# Tuning a minibinder against a HARE-type HTH protein, swap by swap

The target is an HTH HARE-type domain-containing protein from Metamycoplasma, or possibly one domain of it: MKFFTMVDTAKDFLGHQKSVEFDAIFDKVKEVLFDSWRAETPTEVSDVEIINKKRGELYKLLTIDSRFFRNNDGTWTAIRPDTLGRE

The starting design is a 93-residue minibinder: MRRLRVFIYDEKTGKLLAELEASKPVSESDIVEIADLLLKSSLFGIVSPGARLEGDEVELLIRVFFSDYSESERREVVALVERVIEEVLRRKQ

Modelled complex:
């Protein structure tokens, strides 16, 4: 593995789950990627600032990436909702 | 970093208006910034962009609505999109 991205980590974490809270997704992404973010960020930027920036970026990426769908209750899935008629 | 390809569609007809490729690879932060800037430039009826970020390529879909559309306005939308992308890439990160 040469590189990890937030969306690929989120996609792997979501797997086939139907409903996952955004905070749980971000906690997994942070677990996997925080050391990389810290290493690429100047020392004068605090850990809290890095985390807040990346949290906002992940939410926006999930919103625009066609592999992710937001359920009505605000949770997320990677399963296409067009199968709702079969529930 | 990923290779960025951009597809600009006429939302009414589904016709592909342009296909672009960014001059440099993009980060996830770059994609977020490009999307934000495009949303702010709704002057040409650009709707919220969609993307596919799977693998080492990003496909960015930009849908545009026109009620009265000239060929000159089509070219201006394409030029605006190119300018936004290249401005984000020109900045140091």
């Amino acid at each position: 593995m040469k590189f990890f991205t937030m969306v690929d980590t989120a996609k792997d974490f979501l797997g086939h789950q139907k409903s996952v809270e955004f905070d749980a997704i971000f906690d997994k992404v942070k677990e996997v990627l925080f050391d990389s973010w810290r290493a690429e960020t100047p020392t004068e930027v605090s850990d809290v600032e890095i985390i807040n920036k990346k949290r906002g970026e992940l939410y926006k990426l999930l919103t625009i990436d066609s592999r992710f769908f937001r359920n009505n209750d605000g949770t997320w899935t990677a399963i296409r909702p067009d199968t709702l008629g079969r529930e | 970093m990923r290779r960025l390809r951009v597809f600009i569609y006429d939302e009414k007809t589904g016709k592909l208006l342009a296909e672009l490729e960014a001059s440099k690879p993009v980060s996830e932060s770059d994609i977020v910034e490009i999307a934000d800037l495009l949303l702010k430039s709704s002057l040409f009826g650009i709707v919220s962009p969609g993307a596919r970020l799977e693998g080492d390529e990003v496909e960015l879909l930009i849908r545009v609505f026109f009620s009265d559309y000239s060929e000159s306005e089509r070219r201006e939308v394409v030029a605006l999109v190119e300018r936004v992308i290249e401005e984000v890439l020109r900045r140091k990160q």

The site on the target combines hydrophobic residues (Met6, Val7, Leu61, Ile64) with charged ones (Asp8, Lys54, Glu57, Lys60), all on helices. Loops contribute Thr5, Asp65, Ser66 and Arg67.

All structures here are predicted, and every binding verdict is computed from them rather than measured. Each step alters the current lead, the best binder design so far.

## 1. What does p.Glu28Ile do?

Glu28, in the binder's first helix, rests against target Thr5, Met6 and Leu61 and hydrogen-bonds to the backbone of Met6 and Val7. The swap is predicted to impair binding severely, leaving no reliable pose. Isoleucine's side chain cannot accept hydrogen bonds, which is the likely problem.

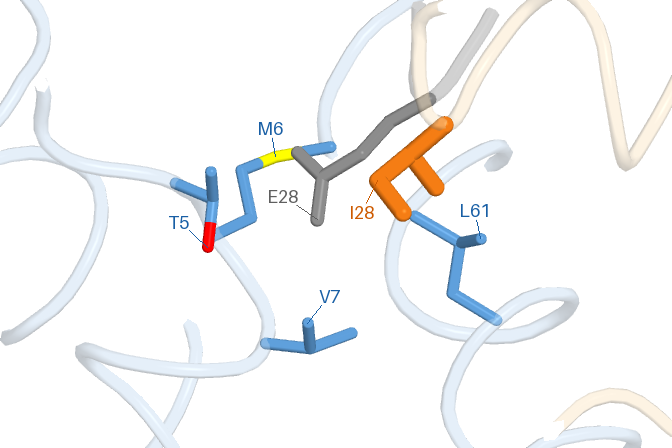
The p.Glu28Ile swap laid onto the earlier pose, with the old side chain gray, the new one orange, and target Thr5, Met6, Val7 and Leu61 blue. Here and below, any dashes link polar atoms that lie close in one sampled model; only those that persist from model to model count as bonds in the text.

## 2. How does p.Leu39Glu fare?

Leu39, further along that helix, has no consistent target contact. This variant is a better predicted binder and becomes the current lead. Glu39 forms a salt bridge with target Lys60, joining binder Asp36. Extra negative charge beside the lysine probably explains the gain.

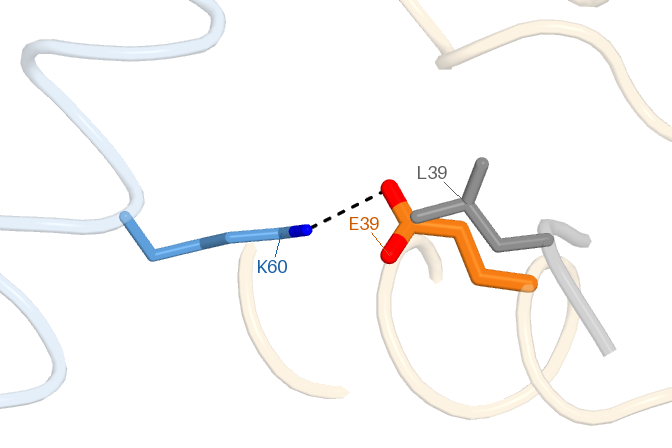
The p.Leu39Glu swap beside target Lys60.

## 3. What about p.Arg2Tyr, p.Ile31Leu, p.Val32Leu and p.Gly50Pro?

Binder Arg2 hydrogen-bonds to target Thr5 and pairs with Asp8, while binder Val32 nestles against target Glu57, Lys60 and Leu61. Binder Ile31 grazes target Leu61 and Ile64, and binder Gly50 brushes the latter.

The result is a far poorer predicted binder that cannot be placed with confidence. Proline may disturb the binder's third strand, but no swap can be singled out.

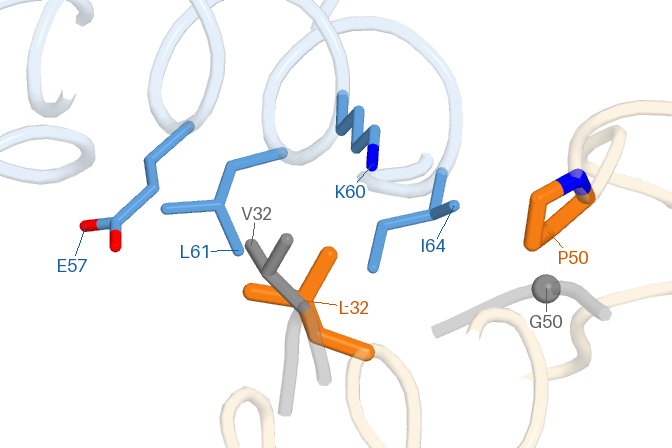
The p.Val32Leu and p.Gly50Pro swaps with target Glu57, Lys60, Leu61 and Ile64.

## 4. What follows from p.Glu28Asn, p.Val32Met, p.Asp36Tyr and p.Glu54Asp?

Binder Glu28, Val32 and Asp36 face target Met6, Leu61 and Lys60, among others, and binder Glu54 leans on target Arg67 from a loop. Together the swaps are predicted to be very harmful. No dependable complex emerges, perhaps because the helix loses acidic groups while gaining bulk.

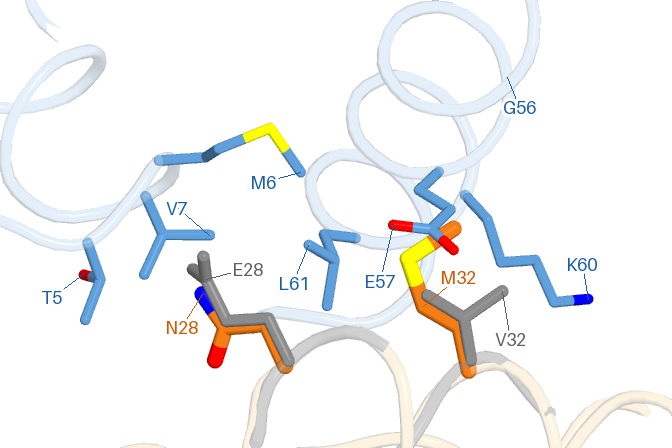
The p.Glu28Asn and p.Val32Met swaps on the earlier pose, near target Thr5, Met6, Val7, Glu57, Lys60 and Leu61.

## 5. How do p.Arg2Pro, p.Asp36Ser, p.Glu39Ser and p.Arg52Met combine?

Binder Arg2 forms a salt bridge with target Asp8, as binder Asp36 and Glu39 do with target Lys60. Binder Arg52 skims the target loop from Asp65 to Arg67. This set is predicted to impair binding greatly, and the pose becomes uncertain. Removing those charge pairs is a plausible cause.

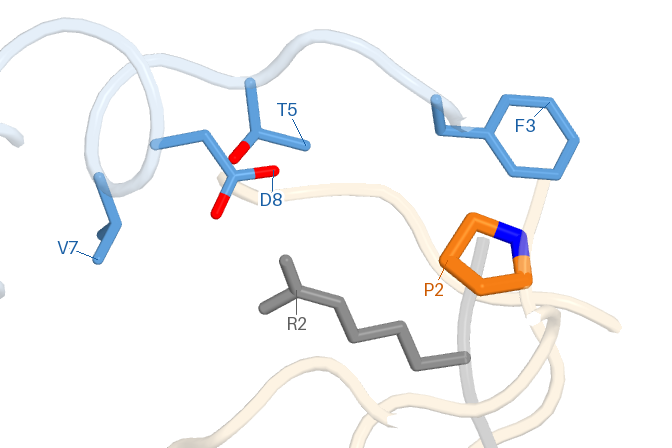
The p.Arg2Pro swap with target Phe3, Thr5, Val7 and Asp8.

## 6. What happens with p.Pro49Ile?

Pro49, in the binder's third strand, only grazes target Ile64. The swap is predicted to improve binding and is carried forward. Ile49 touches Ile64 just as lightly, and binder Arg2 loses its hydrogen bond to target Thr5, so contacts don't explain the gain. Isoleucine suits strands better than proline and may steady this one.

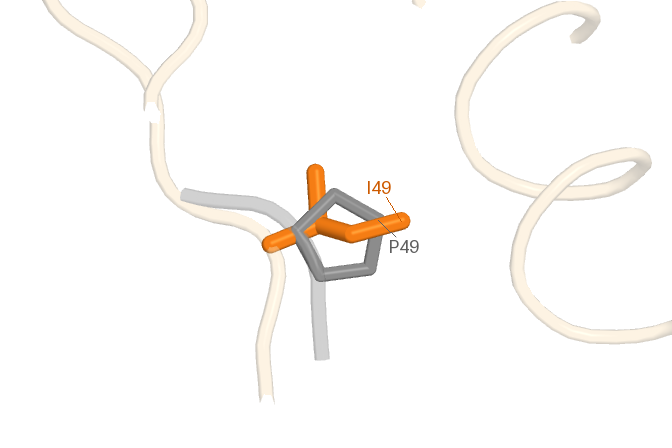
The p.Pro49Ile swap, with no target residue close enough to draw.

## 7. Where do p.Ser29Gly, p.Val32Tyr, p.Asp36Glu and p.Glu39Asp take the design?

Binder Ser29 hydrogen-bonds to target Glu57, while binder Val32, Asp36 and Glu39 all meet target Lys60. The variant is a much poorer predicted binder, without a trustworthy pose. Charge is preserved, so the suspects include tyrosine's bulk, glycine's flexibility and the acids' altered reach.

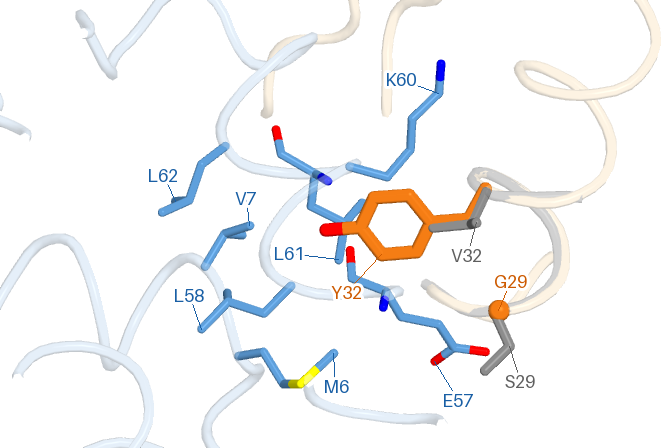
The p.Val32Tyr and p.Ser29Gly swaps on the earlier pose, near target Met6, Val7, Glu57, Lys60 and Leu61.

## 8. What does p.Ile49Ala change?

Binder Ile49 makes only glancing contact with target Ile64. Alanine is predicted to be very harmful, so isoleucine stays. The contact remains marginal and offers no explanation. As in step 6, a beta-branched residue may be better at holding the strand in shape.

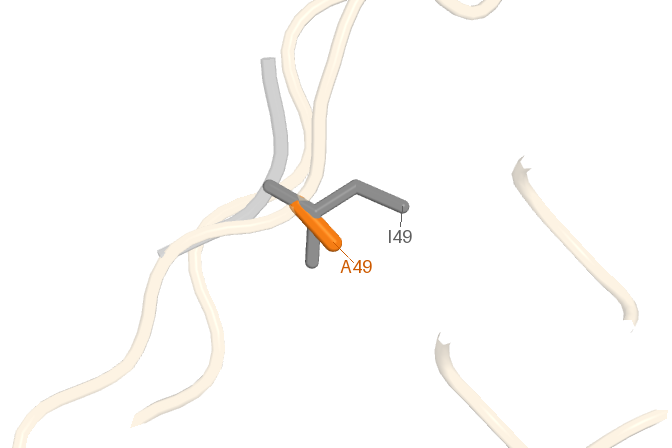
The p.Ile49Ala swap, with no target residue within drawing range.

## 9. How does p.Leu17Ile play out?

Leu17, in the binder's second strand, makes no regular contact with the target. The swap is predicted to be harmless but no real help, and the current lead stands. Ile17 also lacks a steady partner, so this conservative exchange probably leaves the interface alone.

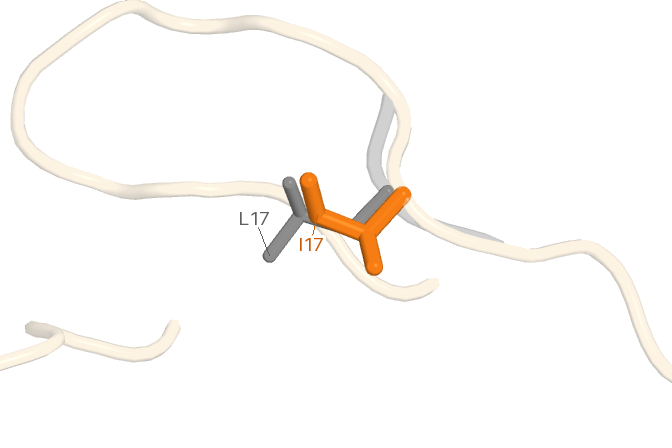
The p.Leu17Ile swap, with no target residue near enough to show.

## 10. What comes of p.Arg2Glu, p.Glu28Leu, p.Ile31Val and p.Ala51Gly?

In the binder, Arg2 now has no stable contact, Glu28 bonds to the target backbone, and Ile31 lightly touches target Leu61 and Ile64. Binder Ala51 sits against target Ile64 and forms backbone-to-backbone hydrogen bonds with Ile64 and Ser66.

The combination is predicted to impair binding sharply, with no convincing placement. Losing Glu28 could suffice, given step 1, though glycine may also loosen the strand.

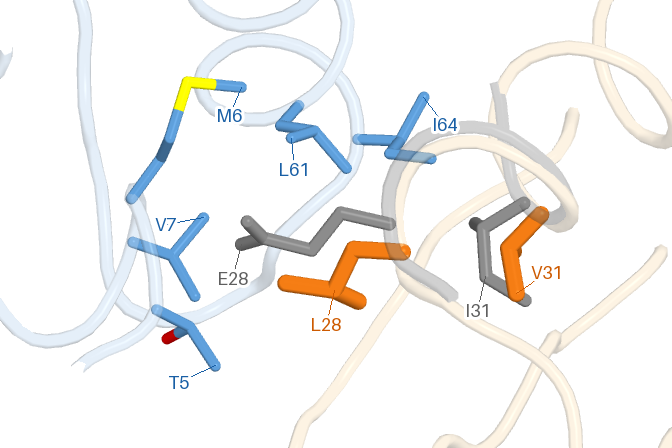
The p.Glu28Leu and p.Ile31Val swaps on the earlier pose, with target Thr5, Met6, Val7, Leu61 and Ile64.

## 11. What does p.Val32Leu do alone?

Binder Val32 lies against target Glu57, Lys60 and Leu61. Leucine makes a far poorer predicted binder. It keeps those neighbours, and binder Arg2 regains its bond to target Thr5, but binder Asp36 and Glu39 lose their salt bridges to target Lys60. The larger side chain may nudge the lysine or the helix out of position.

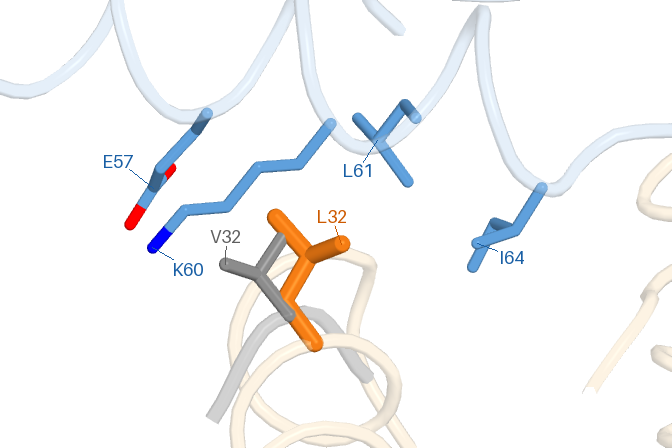
The p.Val32Leu swap among target Glu57, Lys60, Leu61 and Ile64.

## 12. How about p.Glu28Arg?

Binder Glu28 accepts hydrogen bonds from the backbone of target Met6 and Val7. Reversing its charge is predicted to be highly harmful, and no reliable pose results. Arginine's side chain is a donor, so it presumably cannot satisfy the backbone NH groups at the start of that target helix.

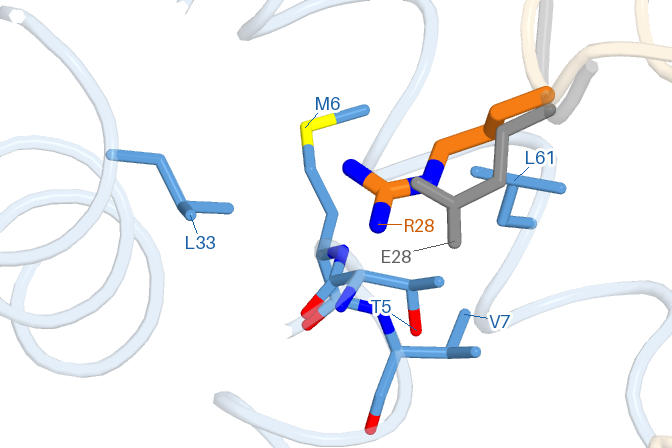
The p.Glu28Arg swap on the earlier pose, with target Thr5, Met6, Val7, Leu33 and Leu61.

## 13. What is the effect of p.Ala51Val?

Binder Ala51 pairs its backbone with target Ile64 and Ser66 and rests on Ile64. Valine is predicted to impair binding substantially. Those contacts survive and binder Arg2 picks up target Phe4, but binder Leu53 and Glu54 let go of target Asp65 and Arg67, respectively. Added bulk may lever the binder's loop away.

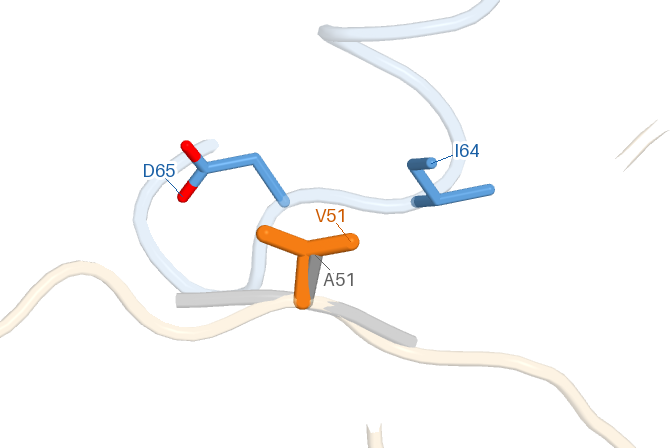
The p.Ala51Val swap beside target Ile64 and Asp65.

## 14. How does p.Glu54Met turn out?

Binder Glu54 lies against target Arg67. The variant is a much poorer predicted binder. Met54 finds no lasting partner, and binder Leu53 slips off target Asp65. An acid near the arginine may help position this loop, even without a modelled salt bridge.

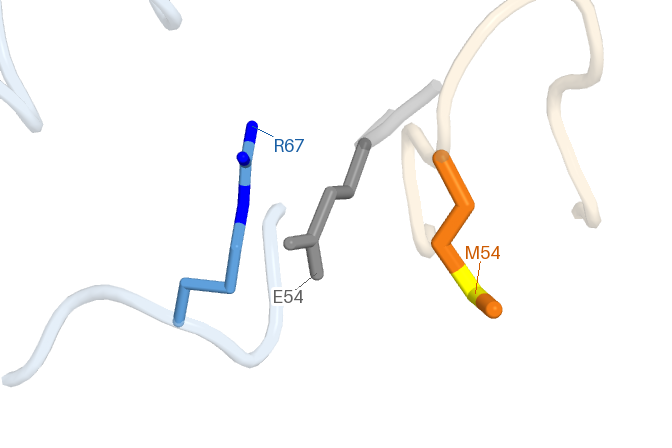
The p.Glu54Met swap with target Arg67.

## 15. What do p.Arg2Asn, p.Glu28Leu, p.Asp36Tyr and p.Glu39Asp do together?

Binder Arg2 lacks a steady partner, Glu28 bonds to target Met6 and Val7, and binder Asp36 and Glu39 pair with target Lys60. The set is predicted to be severely harmful, leaving the pose unresolved. It probably disrupts the polar contacts at either end of the helix's binding face.

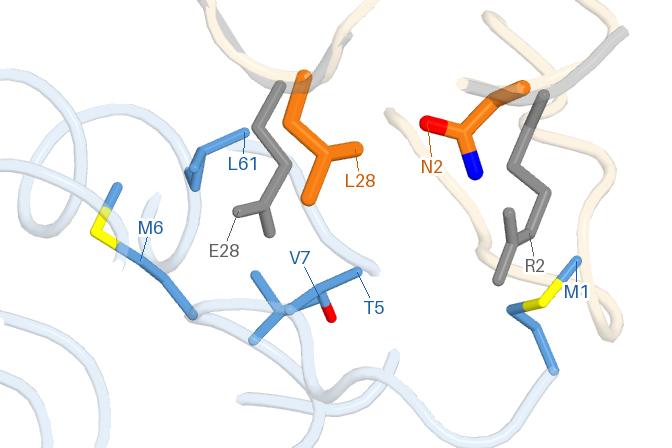
The p.Glu28Leu and p.Arg2Asn swaps on the earlier pose, with target Met1, Thr5, Met6, Val7 and Leu61.

## 16. What about p.Ser48Thr, p.Gly50Asn, p.Glu54Asp and p.Lys92Arg?

Binder Ser48 and Lys92 have no consistent target contact, Gly50 grazes target Ile64, and binder Glu54 meets target Arg67. This variant is a better predicted binder and takes over as the current lead.

Asp54 keeps the Arg67 contact, and binder Leu53 picks up target Val7, a contact also seen in the starting design. Binder Asn50 only brushes the target, while Thr48 and Arg92 remain unengaged. Threonine and the loss of glycine might firm up the third strand, but the credit belongs to the set.

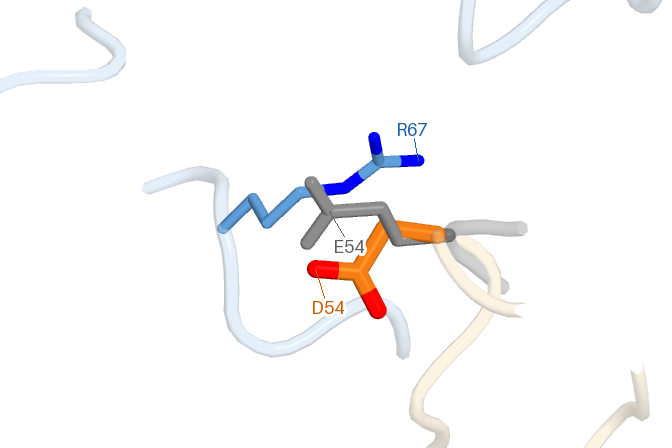
The p.Glu54Asp swap with target Arg67.

## 17. How does p.Ala51Val fare in this background?

Binder Ala51 still bonds to the backbone of target Ile64 and Ser66. Valine is again predicted to impair binding greatly and is not kept. It retains alanine's contacts and reaches target Asp65, while binder Arg2 pairs with target Asp8. However, binder Leu53 loses target Asp65 and binder Asp54 loses target Arg67, again suggesting that valine displaces the loop.

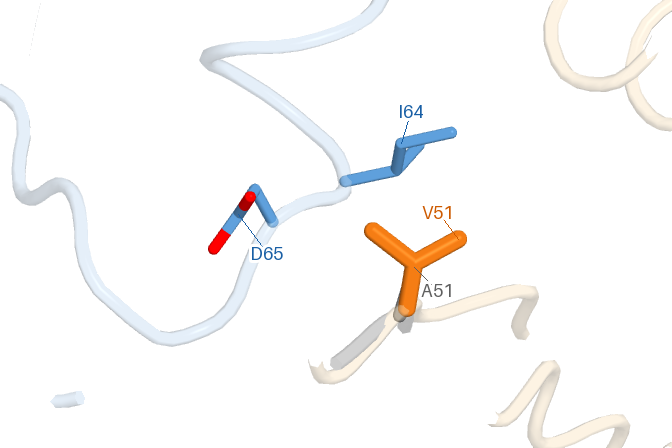
The p.Ala51Val swap next to target Ile64 and Asp65.

## What does this target want from a binder?

The best design comes from step 16 and is a far better predicted binder than the start, with a confidently modelled interface. It carries p.Leu39Glu, p.Ser48Thr, p.Pro49Ile, p.Gly50Asn, p.Glu54Asp and p.Lys92Arg.

Its sequence is: MRRLRVFIYDEKTGKLLAELEASKPVSESDIVEIADLLEKSSLFGIVTINARLDGDEVELLIRVFFSDYSESERREVVALVERVIEEVLRRRQ

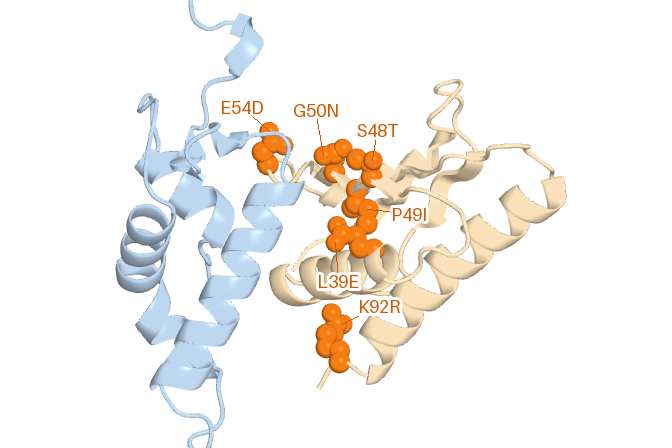
The final complex, with the target pale blue, the binder pale orange, and side chains that differ from the start as orange spheres.

On the binder's first helix, the predictions favor Glu28 to accept hydrogen bonds from the backbone of target Met6 and Val7, a compact Val32, and acidic Asp36 and Glu39 beside target Lys60. Binder Ser29 bonds to target Glu57, though it is never tested alone.

On the third strand, they favor beta-branched Ile49 and a small Ala51, whose backbone pairs with target Ile64 and Ser66. In the following loop, the favored designs keep hydrophobic Leu53 by target Val7 and Asp65, and an acid at binder position 54 by target Arg67.

The predictions argue against hydrophobic or positive residues at binder position 28, alanine at 49, methionine at 54, and extra bulk at 32 or 51, where a larger side chain can keep its own contacts while costing its neighbours theirs.